# Reading a Binder Interface on a Peptidylprolyl Isomerase

Target, a eukaryotic peptidylprolyl isomerase (possibly one domain of it): MGVTRTVVREGAGRTPNAGEVVKAHYTGRLKDSGHEFDSSRDRGKPLTFVIGIGSVIKGWDEGISEMKLGEASTLHVTSDYGYGREGAGPIPPNADLEFDVELVAIGNDAIPGNSSVSTCEAFGIQLCAVQ
Starting binder, a 78-residue minibinder: VVDVSEISIEDLRAFREFYLRVKDSLDEEERRDFMYNMARWLLQLITGKMYLPHEPPTEDTKRVLKVAEEFLKREENQ

A model of the two together, with the target as the first chain:
Amino acid sequence: MGVTRTVVREGAGRTPNAGEVVKAHYTGRLKDSGHEFDSSRDRGKPLTFVIGIGSVIKGWDEGISEMKLGEASTLHVTSDYGYGREGAGPIPPNADLEFDVELVAIGNDAIPGNSSVSTCEAFGIQLCAVQ
Amino acid sequence: VVDVSEISIEDLRAFREFYLRVKDSLDEEERRDFMYNMARWLLQLITGKMYLPHEPPTEDTKRVLKVAEEFLKREENQ
Repeated sequence: MGVTRTVVREGAGRTPNAGEVVKAHYTGRLKDSGHEFDSSRDRGKPLTFVIGIGSVIKGWDEGISEMKLGEASTLHVTSDYGYGREGAGPIPPNADLEFDVELVAIGNDAIPGNSSVSTCEAFGIQLCAVQ
Repeated sequence: VVDVSEISIEDLRAFREFYLRVKDSLDEEERRDFMYNMARWLLQLITGKMYLPHEPPTEDTKRVLKVAEEFLKREENQ
């Protein structure tokens, strides 16, 4: 598989469906050198994107689709699931990549009243006001 | 020069649905960034080229954005 996921902190609730708008913080680096080429945290806002439609690299579409809301994970992406033989900007051709990703919102679960799963379950028990 | 007439009506409608789901939850900067990211996605569908998030928009990206914005205006008036 061109992407593998190492869970750093478990989330709770559901995973995103293809076509949902999600927000994720990320830091991307080249696997071989450890060089960081981009980070949403440096900009102070998560990236807002549509998952599962090819609007991001294949490693993200597949890797983040398996993440639960609130999960923090490292995605290990081979170049064919990244930017391939062409590369992009600071990313050279055929580069394997690593991304530290935190999934901070999934479409309707970030907007009250739309989840088939309660808000408590979507954010885990510690996010509930009731014990 | 990218031929923006290759962008399908179905892809423009999908773009509109994605935008409408989130536009009220995004601040002005986030909305602008989302619109450029969606323009890159539409451009990718006709060129096959993948872009970094937030990379500076090319002239082709700006042309696609203009098409997408005009499409939003037409759909709002229906």

Enzymes of this family speed the flipping of the peptide bond before proline. The structures here are computer models, and each binding outcome is a prediction drawn from them, not a measurement.

The site on the target combines a greasy strand surface (V21, T48, F49, V50), a loop running from I53 to I57, a pocket edge around Y83, A88 and P90, and a basic rim of K23, R43 and K45. The starting binder covers it with two helices and the loop after them. F18 and F34 sit on the strands, W41 meets the I53 loop, M50 fills the space between V56, I57 and Y83, and the acids D27, E29 and E30 face the lysines.

Each variant below edits the current lead, and replaces it only if it comes out ahead in the prediction.

## Both helices and the loop beyond

What happens with R21Q + N37Q + E55G? In helix 1, the side chain of R21 hydrogen-bonds to the backbone of target G19. In helix 2, N37 only grazes L47 and T48, and E55, in the loop, has no steady contact.

Predicted binding is stronger, so all three edits carry forward. Q37 now rests on target F49, probably because Q is longer than N. Q21 just grazes V21, G55 still touches nothing, and binder L52 loses P90. The three edits arrive together, so none can claim the gain.

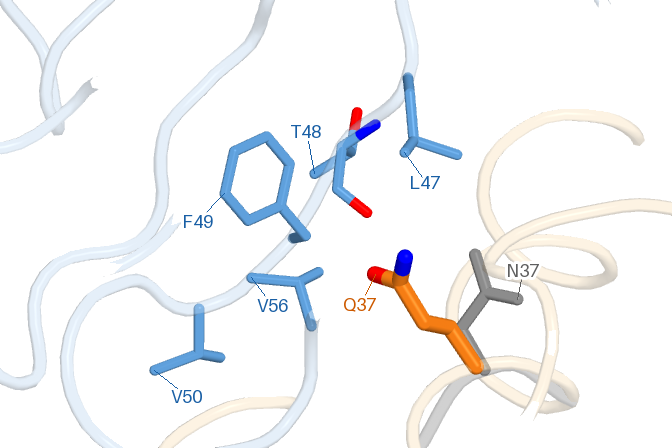
N37Q beside the target's L47, T48, F49, V50 and V56, with the old side chain gray, the new one orange and the target's residues blue. Only one of the repeated predictions is pictured each time, with dashes for its possible hydrogen bonds; the discussion ignores those that don't recur across predictions.

Now take F18L + E29K + Y51W. F18 lies against target G19, V50 and I53, E29 forms a salt bridge with K45, and Y51 brushes Y83. Does the trio help?

It comes out behind in the prediction. L18 keeps only V50, K29 has no steady partner, and W51 still just brushes Y83. A likely factor is charge: K29 and the target's K45 are both positive. The smaller L18 may also cost contact.

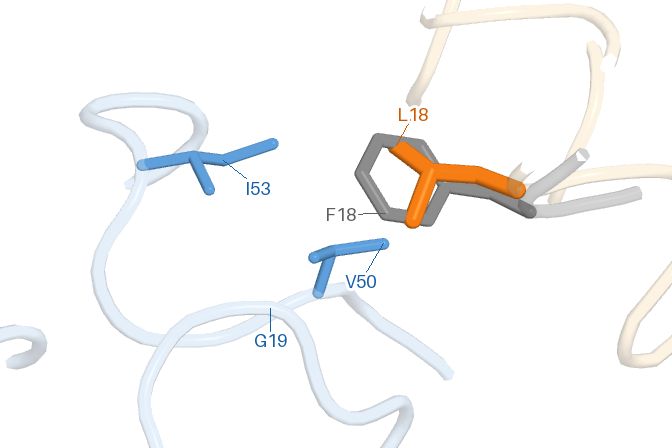
F18L beside the target's G19, V50 and I53.

## The middle of helix 2

How does the lead respond to E30R + F34L? E30 bridges to target K23 and lies along K45, while F34 covers T48 and V50.

The predicted effect is strongly negative. The model gives no trustworthy placement for this variant, so its new contacts can't be read. Putting a positive R30 near two lysines is a plausible problem, though F34L may share the blame.

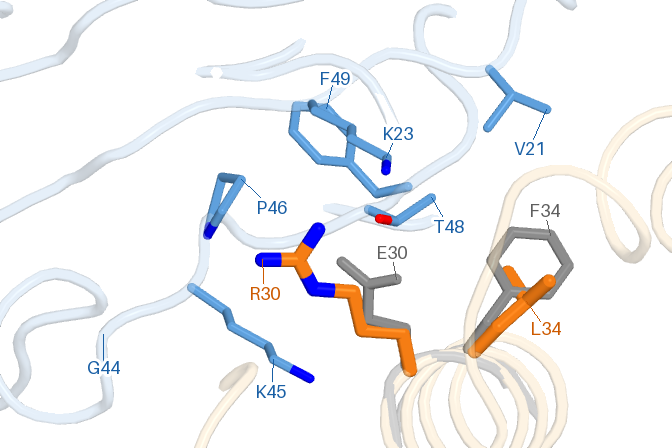
E30R and F34L laid onto the earlier design's pose, near the target's V21, K23, G44, K45, P46, T48 and F49.

What about Q37G + W41D, one helical turn further on? Q37 rests on target F49. The side chain of W41 hydrogen-bonds to the backbone of I53 and also covers I53 and S55.

Predicted binding is far weaker, and again the modelled pose is too uncertain to interpret. Both edits remove bulk, and D41 swaps a large aromatic ring for a small charged group, which probably suits the I53 loop poorly.

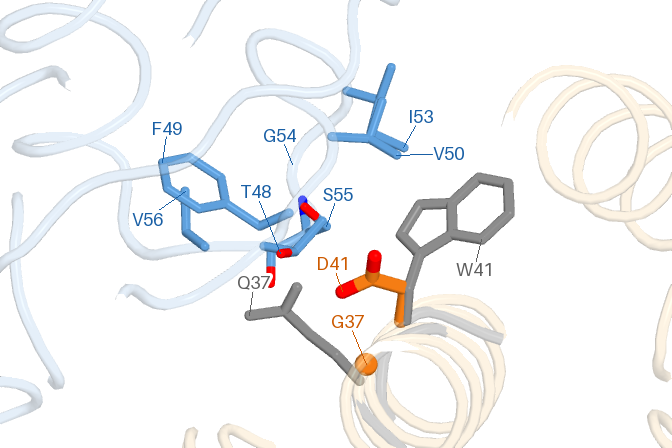
Q37G and W41D laid onto the earlier design's pose, near the target's T48, F49, V50, I53, G54, S55 and V56.

## The M50 pocket

Would E30R + M50E work? E30 has the lysine contacts already described, and M50 sits among target V56, I57 and Y83.

This variant falls far behind in the prediction, without a dependable pose. E50 would bring a charge to a mostly greasy pocket, and R30 again faces lysines. Either could plausibly hurt, and the pairing can't separate them.

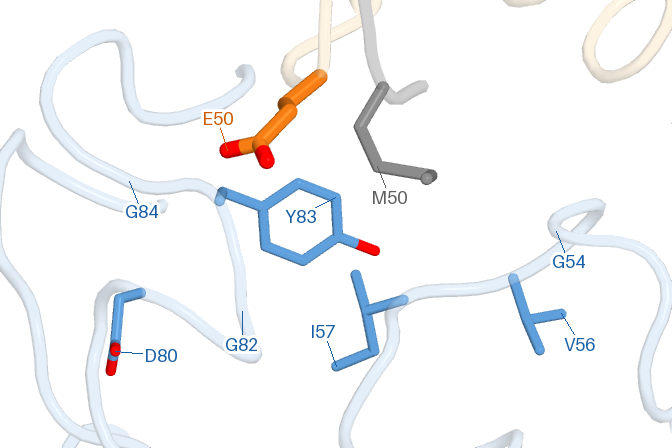
M50E laid onto the earlier design's pose, near the target's G54, V56, I57, D80, G82, Y83 and G84.

If a charge is one test of that pocket, a ring is another: Q44P + M50F. Q44, late in helix 2, lightly meets target G54, and M50 is placed as before.

The predicted effect is strongly negative, and the model commits to no clear binding mode. Proline commonly disrupts helices, so P44 is a reasonable suspect, but the part played by F50 stays unknown.

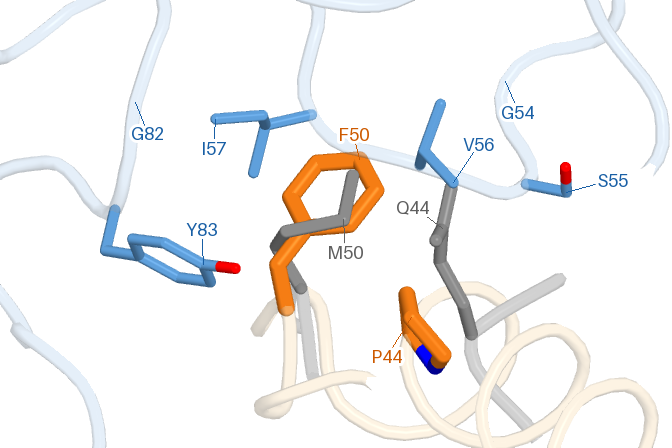
Q44P and M50F near the target's G54, S55, V56, I57, G82 and Y83.

## The V21 edge

Can a side chain shrink at one site while another grows? V22A + Q44Y tries it. V22 covers target V21, and Q44 has its light touch on G54.

The variant comes out ahead in the prediction and becomes the current lead. A22 still covers V21, and Y44 meets G54 as lightly as Q44 did. Nearby, Q21 settles on V21, the backbone of S25 hydrogen-bonds to K23, and L26 reaches T48, while E30 loses its bridge to K23 and Q37 loses F49. The smaller A22 may let helix 1 sit more comfortably, but Y44 came with it.

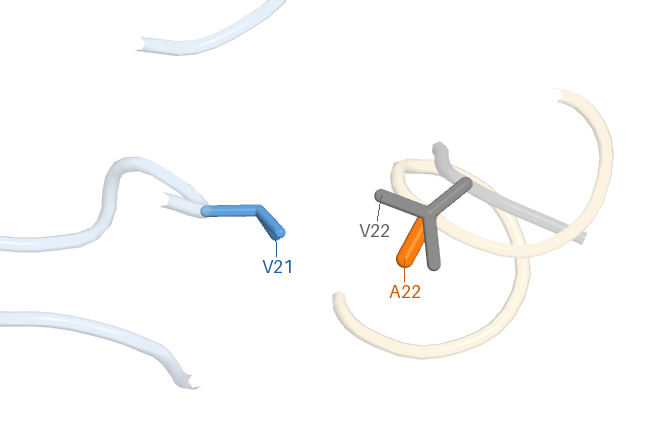
V22A beside the target's V21.

Then what of two arginines, Q21R + A22R? In the current lead, Q21 lies on target V21 and its side chain hydrogen-bonds to that residue's backbone. A22 covers V21 too.

Predicted binding is weaker. R21 merely skims G19, R22 stays on V21, and the S25 backbone bond to K23 is gone. Long, charged side chains are probably a poor match for a greasy valine.

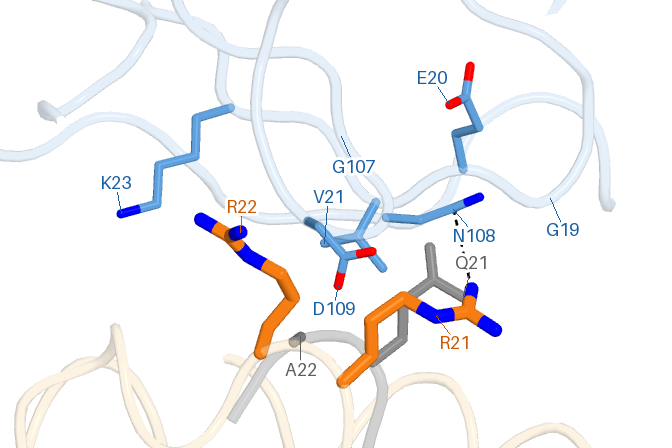
Q21R and A22R near the target's G19, E20, V21, K23, G107, N108 and D109.

## Greasy centre, charged rim

Does polarity suit the centre? The variant is L26Q + F34Q + M50W. L26 touches target T48, F34 covers T48, F49 and V50, and M50 keeps its pocket of V56, I57 and Y83.

It lands far behind in the prediction, with no reliable pose. Two of the edits put polar groups where greasy ones had been, a likely cost beside F49 and V50. What W50 contributes can't be told.

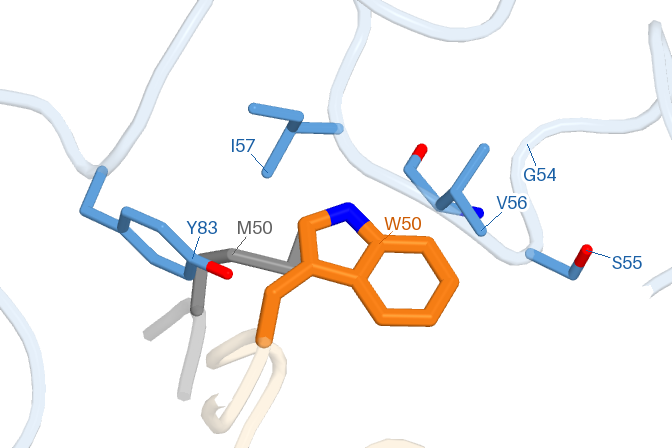
M50W near the target's G54, S55, V56, I57 and Y83.

A gentler question is L12M + E29D. L12 has no steady contact with the target, and E29 bridges to K45.

Even so, predicted binding is weaker. M12 remains without a partner, and D29 only grazes K45, perhaps because D is shorter than E. E30 regains its bridge to K23, yet that doesn't rescue the prediction.

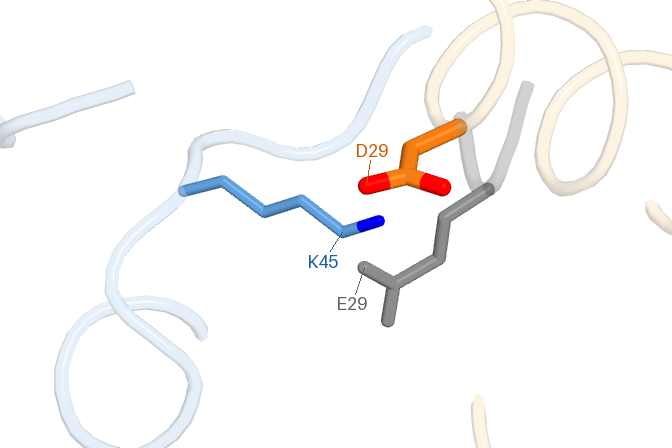
E29D beside the target's K45.

And F34L + Y51F? F34 spans target T48, F49 and V50, and Y51 brushes Y83.

This one comes out behind. L34 keeps T48 and F49 but loses V50, as might be expected of a smaller side chain, while F51 brushes Y83 as Y51 did. E30 and D33 form bridges to K23 and K45, and E29 also lies on K45, but Q21 loses its contacts with V21 and S25 its bond to K23. More salt bridges don't guarantee a better prediction.

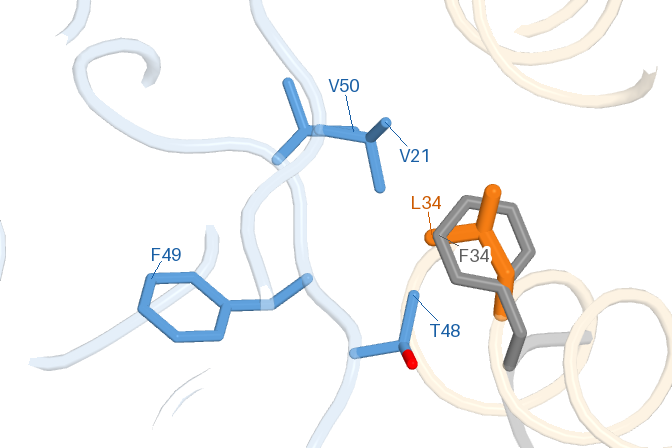
F34L near the target's V21, T48, F49 and V50.

## F18, H54 and their surroundings

Could a flexible side chain stand in for a ring? In F18M + H54A, F18 starts on target G19, V50 and I53, and H54 on R43.

The predicted effect is strongly negative. M18 keeps V50 and I53 but not G19, and A54 makes only faint contact with Y26, R43 and L47. Bridges from E30 to K23 and D33 to K45 appear and Q37 regains F49, while Q21 and S25 lose their strand contacts. Lost bulk at both sites is a plausible cause.

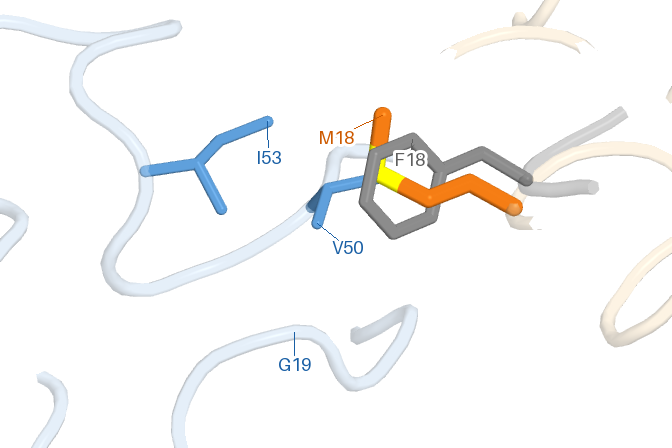
F18M beside the target's G19, V50 and I53.

How does A22V + M50S + H54Y fare? A22 covers target V21, M50 fills its pocket, and H54 lies on R43.

Predicted binding is weaker. V22 and Y54 hold their old partners, but S50 keeps only Y83, losing V56 and I57. Q21 and S25 lose their hydrogen bonds to the target, and F34 loses F49. The small, polar S50 is the clearest loss in the contacts, though not a proven cause.

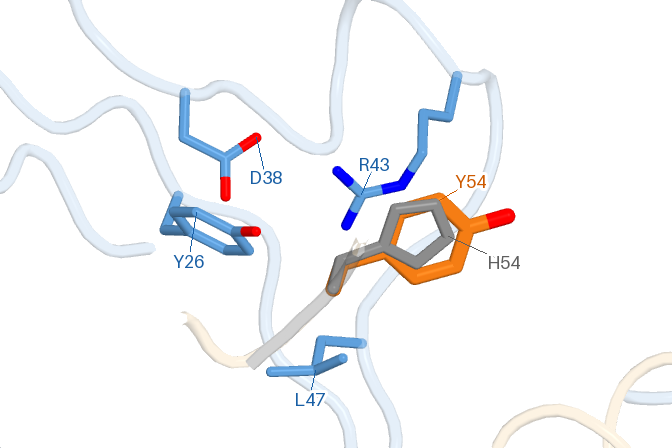
H54Y near the target's Y26, D38, R43 and L47.

What follows from F18V + Q37K? F18 is as before, and the side chain of Q37 now hydrogen-bonds to the backbone of target S55.

The variant falls far behind in the prediction. K37 keeps the bond to S55, while V18 holds V50, picks up F123 and gives up G19 and I53. E30 bridges to K23, but Q21 and S25 lose their strand contacts. The smaller V18 is a likely contributor.

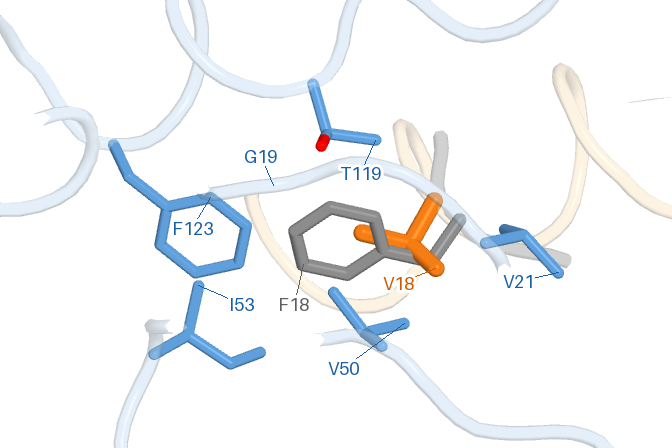
F18V near the target's G19, V21, V50, I53, T119 and F123.

Now consider A22L + P53N + H54E. A22 covers target V21, P53 rests on L47, and H54 lies on R43.

Predicted binding is much weaker, and no firm pose emerges. E54 carries a charge opposite to R43's, so charge pairing alone would not foresee this. The contacts leave the result unexplained.

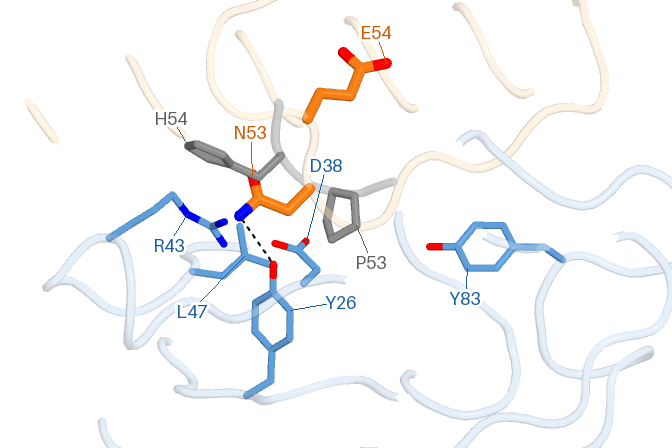
P53N and H54E near the target's Y26, D38, R43, L47 and Y83.

## Late helix 2 and back to helix 1

Is grease needed all along helix 2? M38Q + Y44S asks. M38 touches target V50, and Y44 has a light contact with G54.

This variant comes out ahead, and both edits join the current lead. Q38 makes only slight contact with V50 and S55, S44 is as light on G54 as Y44 was, Q37 regains F49, and L52 loses P90. The contacts hardly explain the gain; they suggest only that these two positions can be polar.

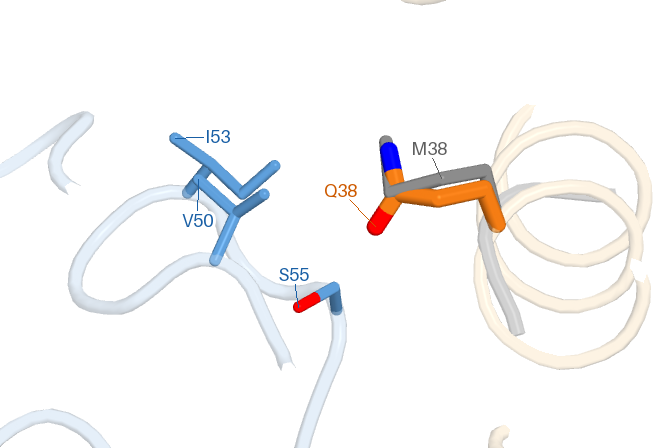
M38Q near the target's V50, I53 and S55.

What does F18N + L26I + Q38S do? F18 covers target G19, V50 and I53, L26 touches T48, and Q38 grazes V50 and S55.

The predicted effect is strongly negative. N18 retains only V50, I26 makes faint contact with K23 and T48, and S38 has no steady partner. Q21 loses V21, while E30 trades its contact with K45 for a bridge to K23. A small polar N18 probably fits poorly against V50 and I53.

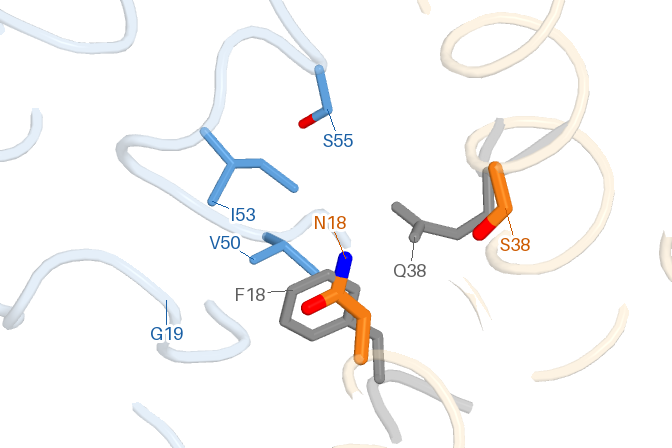
F18N and Q38S near the target's G19, V50, I53 and S55.

And F18I + A22G + D27E? F18 and A22 are placed as before, and D27 bridges to target K45.

Predicted binding is far weaker. I18 only skims V50 and I53, G22 has no side chain to cover V21, and E27 loses K45 despite keeping its charge. E30 bridges to K23, Q37 bonds to the backbone of T48 instead of S55, and H54 bonds to D38, but S25 loses K23. The shared loss of contact is a reasonable explanation.

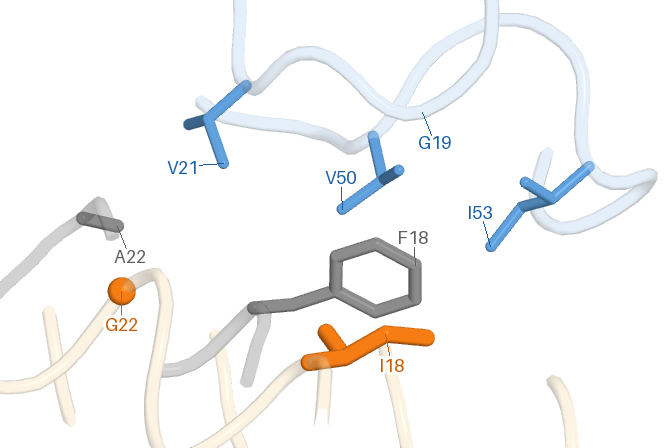
F18I and A22G near the target's G19, V21, V50 and I53.

## The design that leads

The overall best is the lead set by M38Q + Y44S, predicted to bind far better than the start. It differs from the start by R21Q, V22A, N37Q, M38Q, Q44S and E55G.

Best design: VVDVSEISIEDLRAFREFYLQAKDSLDEEERRDFMYQQARWLLSLITGKMYLPHGPPTEDTKRVLKVAEEFLKREENQ

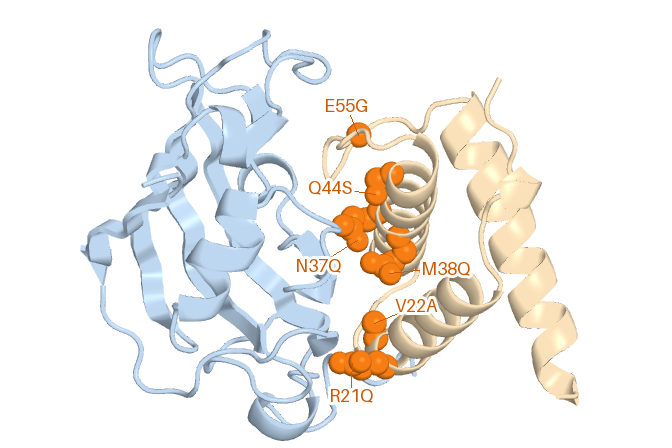
The whole final complex, with the target pale blue, the binder pale orange, and the side chains that differ from the start as orange spheres.

## What this target wants from a binder

The predictions favor large aromatic side chains at the centre. F18 should cover G19, V50 and I53: L, M, V, N and I all lose G19 and fall behind, though always alongside other edits. F34 should cover T48, F49 and V50, where L and Q fare worse in company. W41 suits I53 and S55, on the evidence of one paired variant.

M50 appears to want a greasy, flexible side chain among V56, I57 and Y83; E, F, W and S all trail, never tested alone. Position 22 favors a small A against V21, since R, V, L and G all trail, the last three in mixed variants.

Along the basic rim, keep acids: D27 and E29 for K45, and E30 near K23 and K45. Avoid positive charge at 29 and 30, and don't assume D and E are interchangeable. H54 by R43 and P53 by L47 are also best left alone, with less certainty about why.

Polar Q is favored at 21, 37 and 38, and position 44 accepts Q, Y or S, but P there is a risk. Above all, the predictions favor preserving the greasy centre over collecting extra salt bridges.